Client: The target is a glutaredoxin-like protein from Kickxellomycotina, and the design is a 71-residue minibinder.

Target sequence: MSQKKLLLTIFTHAECQLCRNAKAKLAIVQEKVPFDIQEVDIKSPENKKWFDEYRYDVPVVHANEKFLLWHQVDIESTIKKLQDILKS

Starting binder: SKRKRRRWLRFAKRALREALAGVPDEYRQLADRVEGIANDPKLSDDEVKARMVRILSRFAPGAGVVLAAMN

Structure prediction before any mutation:
């Protein structure tokens, strides 16, 4: 009856090549698993707590406000992780 | 303990250079990150080591195990 929703949050900054790569791979994952995505720029002044926590680890991705992955997106394992979240 | 941090940094950068030989832009980004970690005055030595190990575990996993064991 209830339908689970996925919201992904990707933590990034403008100078992060790994972040650009991760966003491109998440777009591919999105073709297989439905989710919404929002981006948090950790260098924006309002995001200082995320800068302090994630500055050396971006990209960082949360799914429904829980940690999912960091550094790189592997397409196949990410599809499986998100499908598992939707089934739980 | 700048001496420990520099030893860990040299090891991590070498490991990353070998693991990312075909992807120099990624090597540069990760090398800059481990350098930033090593020079961060707000991190304890234990935190510096742990953060470098996190990066190596993803990009050069055998080296991550070795770094975790270094004094």
């Amino acid at each position: 009856m209830s339908q689970k929703k996925l919201l992904l949050t990707i933590f990034t900054h403008a100078e992060c090549q790994l972040c650009r790569n991760a966003k491109a791979k998440l777009a591919i994952v999105q073709e297989k698993v439905p989710f919404d995505i929002q981006e948090v720029d950790i260098k924006s002044p309002e995001n200082k707590k995320w800068f302090d926590e994630y500055r050396y680890d971006v990209p960082v991705v949360h799914a429904n406000e829980k940690f999912l992955l960091w550094h790189q997106v592997d397409i196949e394992s990410t599809i499986k992780k998100l499908q598992d979240i939707l089934k739980s | 303990s700048k001496r420990k941090r520099r030893r860990w940094l040299r090891f991590a950068k070498r490991a990353l250079r070998e693991a990312l030989a075909g992807v120099p832009d990624e090597y540069r980004q990760l090398a800059d990150r481990v350098e930033g970690i090593a020079n961060d005055p707000k991190l304890s030595d234990d935190e510096v080591k742990a953060r470098m190990v996190r990066i190596l575990s993803r990009f050069a996993p055998g080296a991550g195990v070795v770094l975790a064991a270094m004094n």

Where is the site?

Consultant: It spans the target's loop residues E15 and C16, helical Q17, L18 and N21, a loop from R55 to V58, and strand residue W70 followed by H71 and Q72. All structures and binding outcomes here are computed predictions, not measurements. Each variant is compared with the parent, the best design so far.

Client: The binder's R33, in helix 2, lies against target Y56 and V58 and hydrogen-bonds to their backbones. Is R33W a poorer binder than the parent?

Consultant: Yes, it is predicted to be far poorer. No reliable bound arrangement emerges, possibly because the rigid indole is too bulky to fit beside that loop.

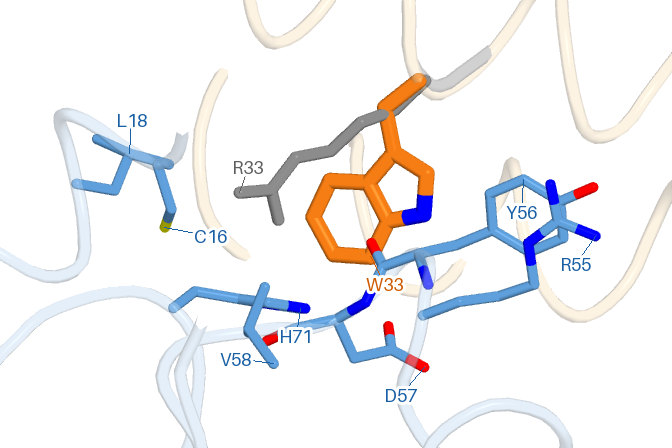
R33W near target Y56 and V58, with the old side chain gray, the new one orange and target residues blue. Here and below, any dashes link polar atoms that lie close in one sampled model; the description keeps to bonds found in a majority of the models.

Client: Is R33T, replacing that same arginine, favourable or unfavourable?

Consultant: Favourable, by prediction, and it becomes the parent. Threonine gives up the backbone bonds but still touches Y56. Elsewhere, binder D25 meets target Q17, D40 rests against Y56, and R51 forms a salt bridge with D57. A small residue may let its neighbours settle closer.

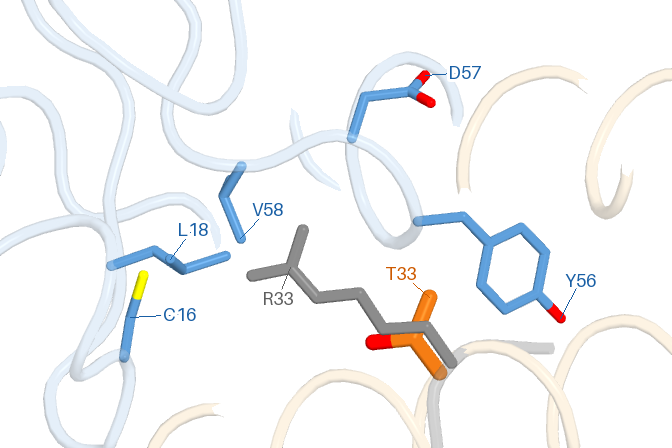
R33T with target Y56, D57 and V58.

Client: Binder F59, in helix 3, contacts target L18, H71 and Q72. Where does F59Y land relative to the parent?

Consultant: Above it in predicted binding, so it is carried forward. Tyrosine stays against Q72 and hydrogen-bonds to H71, while binder I55 reaches target W70. An aromatic ring with a hydroxyl probably suits this partly polar patch.

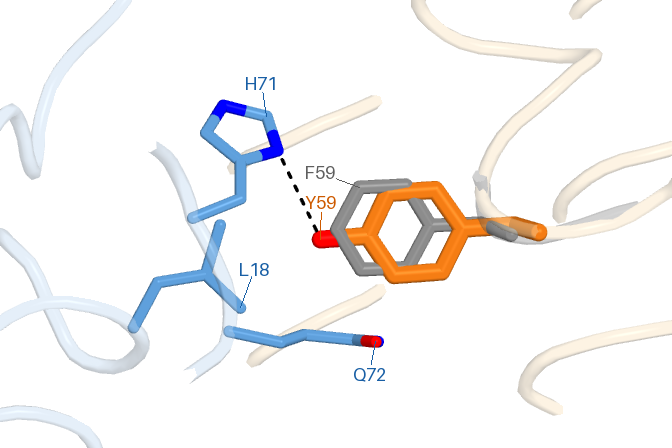
F59Y with target L18, H71 and Q72.

Client: Binder R51, in helix 3, makes that salt bridge with target D57. Is R51M a gain-of-affinity mutation?

Consultant: No, predicted affinity drops sharply, and the binder cannot be placed with confidence. Methionine is long but uncharged, so losing the pairing with the aspartate is the likely cause.

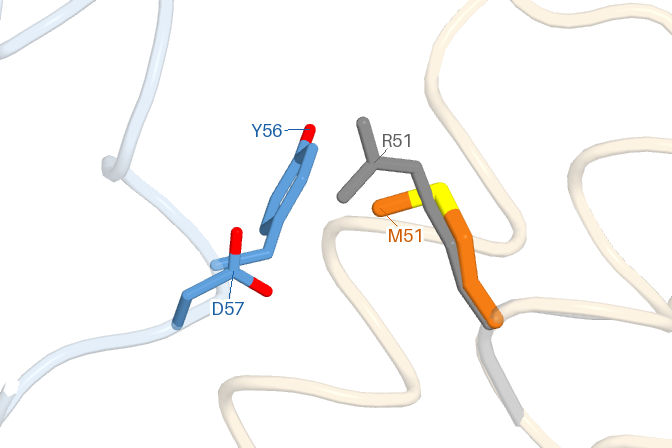
R51M with target Y56 and D57.

Client: Binder R54, a turn along, also pairs with target D57 and leans on W70. Could you say whether R54Y is a favourable change?

Consultant: It is predicted to be strongly unfavourable, with no dependable complex. Tyrosine cannot supply the positive charge, and its ring may fit poorly beside W70.

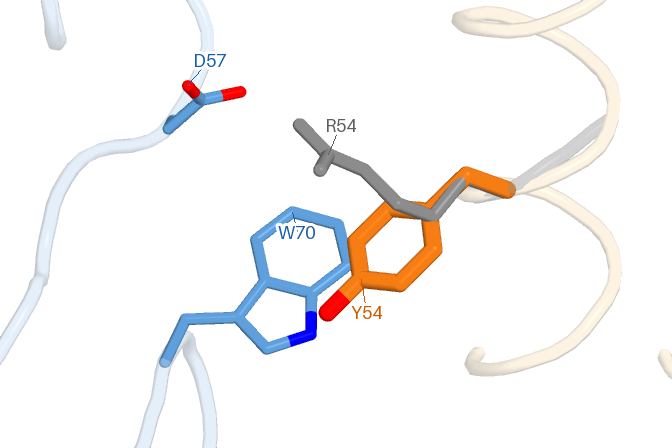
R54Y with target D57 and W70.

Client: D40, in a binder loop, touches target Y56 and hydrogen-bonds to it. Is D40Y likely to reinforce the interaction?

Consultant: No, it is expected to undermine it severely. The binding geometry becomes uncertain. A large ring probably cannot reproduce the short carboxylate's hydrogen bond.

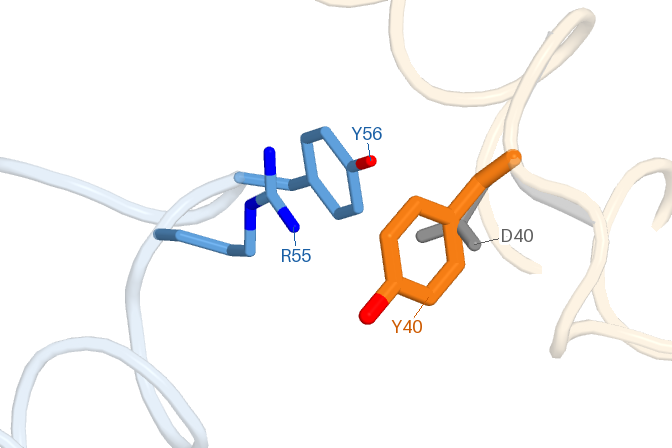
D40Y with target R55 and Y56.

Client: Binder E26, in helix 2, rests on target L18 and hydrogen-bonds to N21. Is E26L a poorer binder than the parent?

Consultant: Yes, poorer as modelled. Leucine keeps the L18 contact but cannot bond to N21. Binder Y59 gains contact with H71, while binder L30 and I55 lose L18 and W70 respectively. This position seems to need a polar tip.

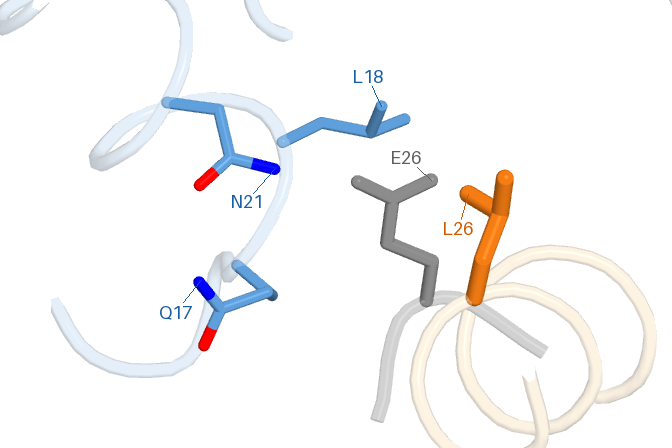
E26L with target Q17, L18 and N21.

Client: Binder Q29, in helix 2, contacts target C16 and L18 and hydrogen-bonds to the backbone of Q17 and L18. Is Q29Y favourable or unfavourable?

Consultant: Neither; the prediction looks neutral, and the parent stays. Tyrosine still covers C16 and L18 and bonds to the target's V58 backbone instead, while binder I55 leaves W70. One backbone bond may roughly compensate for the others.

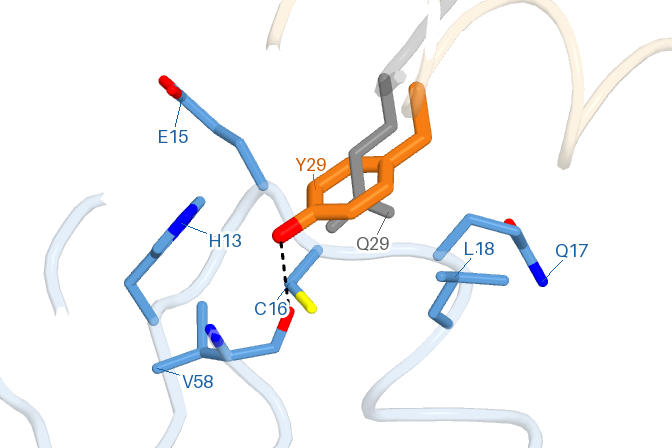
Q29Y with target C16, Q17, L18 and V58.

Client: Back at binder D40, with its bond to target Y56, where does D40G land?

Consultant: Far below the parent in predicted binding, without a trustworthy placement. Glycine removes the bonding side chain and may also loosen the loop.

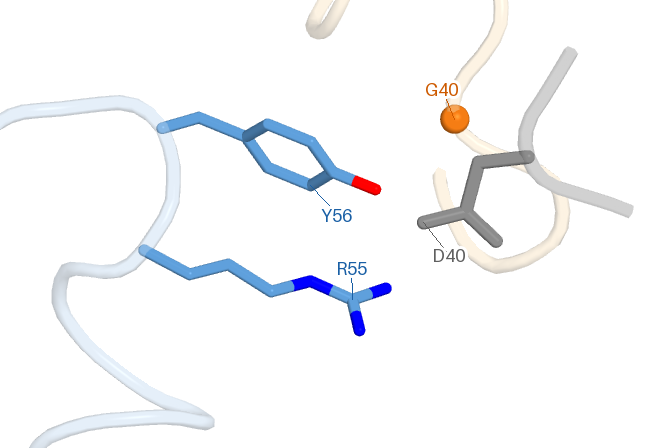
D40G with target R55 and Y56.

Client: Binder L30, in helix 2, sits against target L18. Does L30K gain affinity?

Consultant: No, computed affinity falls steeply, and no convincing complex forms. Lysine presumably puts a charge where two leucines made a nonpolar contact.

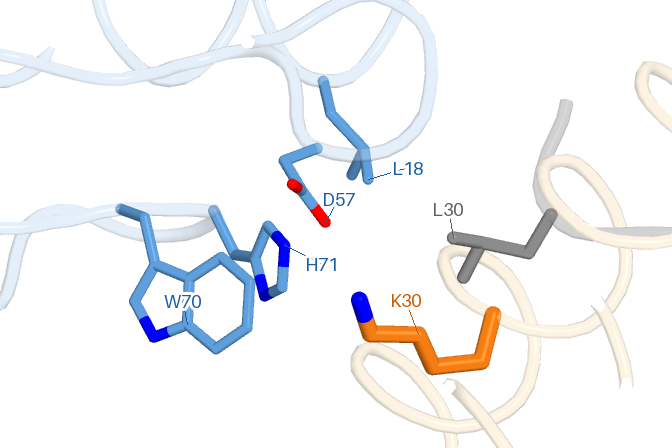
L30K with target L18, W70 and H71.

Client: Is D40N, which swaps the binder's acid beside target Y56 for an amide, a favourable change?

Consultant: No, it is predicted to be very unfavourable, and its contacts cannot be trusted. Asparagine is nearly the same size as aspartate, so the three replacements together suggest that the carboxylate itself matters, through its charge or its strength as a hydrogen-bond acceptor.

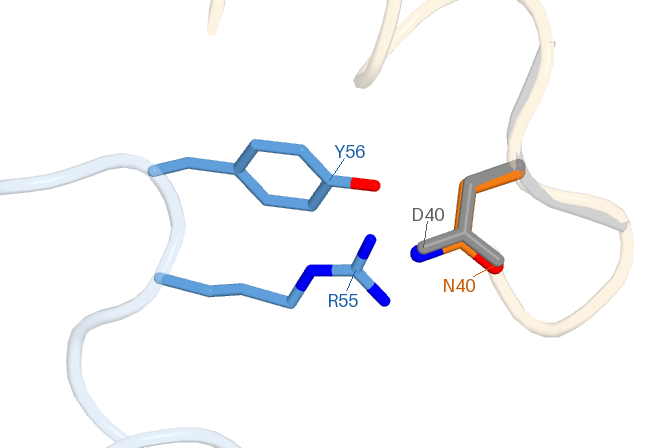
D40N with target R55 and Y56.

Client: Binder D25, in helix 2, touches target Q17. Is D25E likely to reinforce the interaction?

Consultant: No, predicted binding is left about as it is, and the parent keeps D25. Glutamate touches Q17 too, so there appears to be room for either acid.

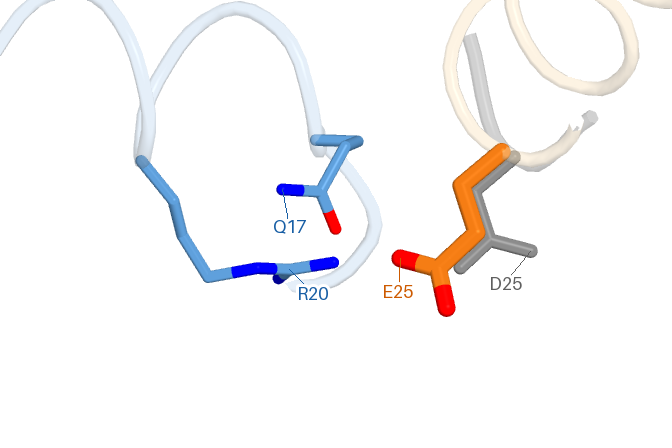
D25E with target Q17 and R20.

Client: E26F replaces the binder glutamate that meets target L18 and N21. Is that variant a poorer binder?

Consultant: Yes, far poorer by prediction, with no settled position on the target. Like leucine, phenylalanine cannot bond to N21, and its greater bulk may explain the heavier cost.

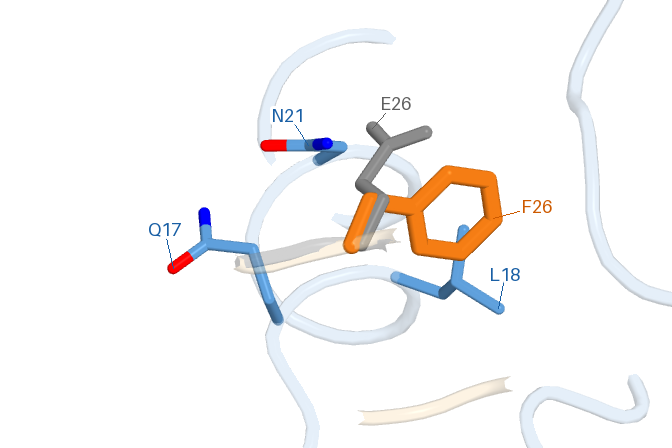
E26F with target Q17, L18 and N21.

Client: Binder R58, in helix 3, lies against target Q72 and hydrogen-bonds to its backbone. Is R58S favourable or unfavourable?

Consultant: Favourable in the predictions, so it joins R33T and F59Y in the parent. Serine only grazes target W70 and Q72, and the contacts do not explain the gain.

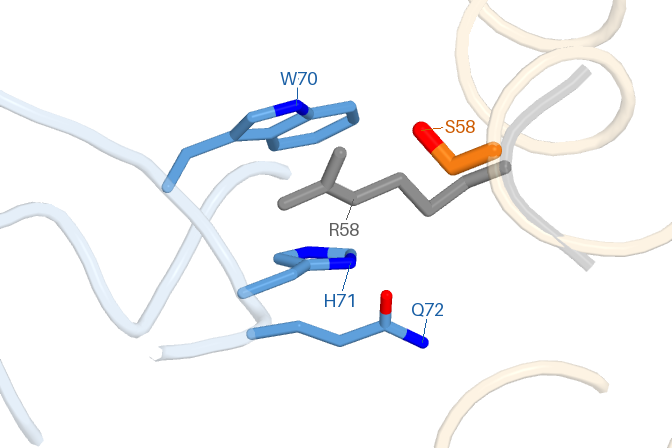
R58S with target W70, H71 and Q72.

Client: In this parent, binder R51 still pairs with target D57. Where does R51M land now?

Consultant: Below the parent in modelled binding. This time there is a defined complex, with methionine against target Y56 and binder S58 against W70, but the salt bridge is gone. A loss in both backgrounds points to the value of the charge.

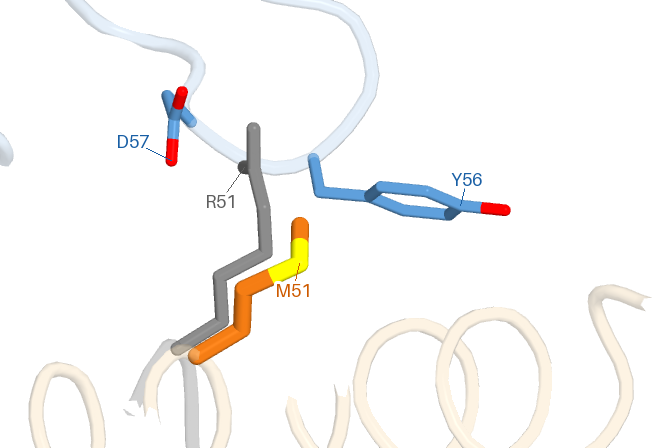
R51M with target Y56 and D57.

Client: Binder I37, in helix 2, is tucked against target Y56. Is I37W a gain-of-affinity mutation?

Consultant: No, expected affinity is greatly reduced, and the docking is unreliable. Tryptophan probably overfills the space that isoleucine occupies beside the tyrosine.

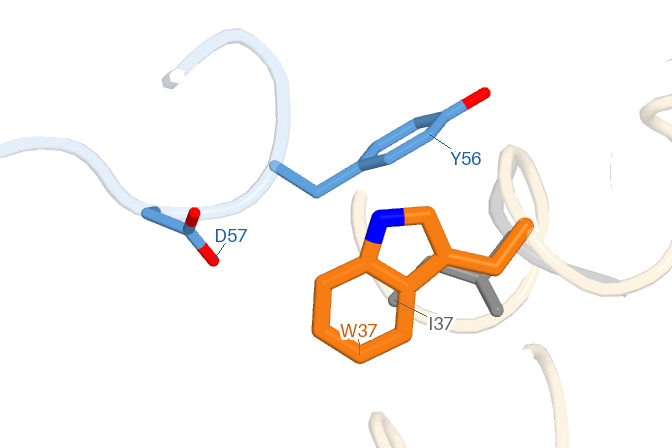
I37W with target Y56 and D57.

Client: Binder R54 still bridges to target D57 and contacts W70. Could you say whether R54M is favourable?

Consultant: It is unfavourable as computed. Methionine preserves the W70 contact but loses the salt bridge. Taken with R54Y, this suggests that nonpolar contact cannot stand in for the charge.

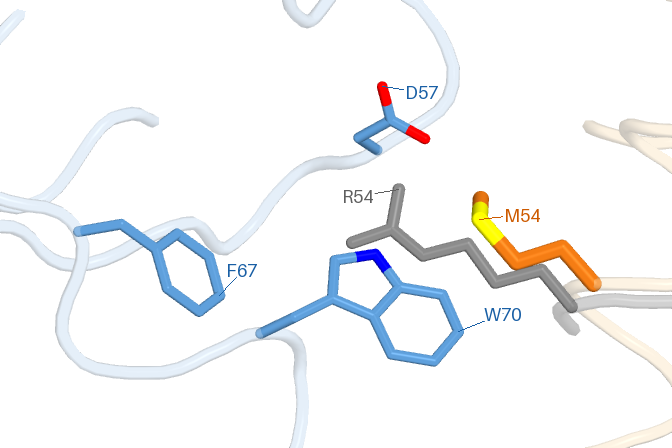
R54M with target D57, F67 and W70.

Client: E26D shortens the binder side chain that touches target L18 and bonds to N21. Is it likely to reinforce the interaction?

Consultant: Yes, it is predicted to, and it enters the parent. Aspartate keeps both contacts. Further off, binder S58 now touches and hydrogen-bonds to target H71 and bonds through its own backbone to Q72, while I55 loses W70 and Y59 loses its earlier bond to H71. The shorter acid may let the binder seat differently while retaining the polar tip that leucine and phenylalanine lack.

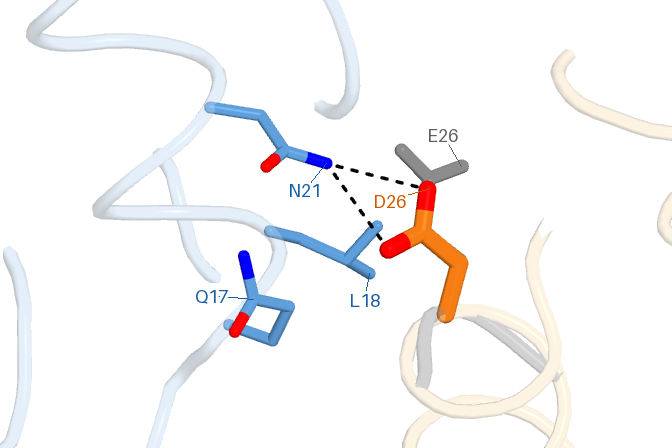
E26D with target Q17, L18 and N21.

Client: Binder T33 touches target Y56, and T33R restores the starting residue. Is that variant a poorer binder than the parent?

Consultant: Yes, predicted binding is poorer. Arginine regains its contacts and backbone bonds with Y56 and V58, but binder D26 loses its bond to N21, and Q29 loses C16 and its bond to the Q17 backbone. Binder K42 also comes near the like-charged target K48. The long side chain seems to make its own bonds at the expense of the wider fit.

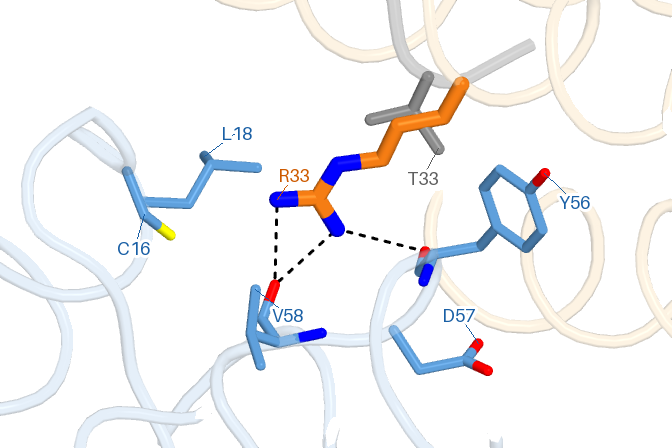
T33R with target C16, Y56 and V58.

Client: Which design is best overall?

Consultant: The one carrying E26D, R33T, R58S and F59Y. It is predicted to bind far better than the start, with a confidently modelled interface.

Final binder: SKRKRRRWLRFAKRALREALAGVPDDYRQLADTVEGIANDPKLSDDEVKARMVRILSSYAPGAGVVLAAMN

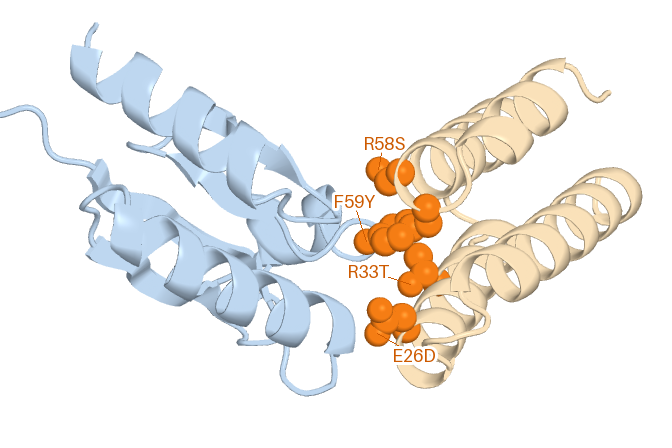
The whole final complex, with the target pale blue, the binder pale orange and side chains that differ from the start as orange spheres.

Client: What does this target want from a binder?

Consultant: The predictions favour a close fit around target Y56, supplied by the binder's small T33, the backbone of G36, the branched I37 and the carboxylate of D40. Next to it, target D57 is best met by arginines at binder positions 51 and 54, with R54 also lying against W70.

Around target L18, they favour a nonpolar L30, a short acid at 26 that bonds to N21, and a residue at 29 that both packs and bonds to the target backbone, whether glutamine or tyrosine. Either acid serves at 25. Facing target H71 and Q72, the preferred binder residues are serine at 58 and tyrosine at 59.

They argue against bulky aromatics at binder positions 26, 33, 37, 40 and 54, arginine at 33, lysine at 30, and removing the charge at 26, 40, 51 or 54. At 33 and 58, they favour a small polar side chain even though arginine can reach the target's backbone, so a residue is best judged by how the whole interface fares with it.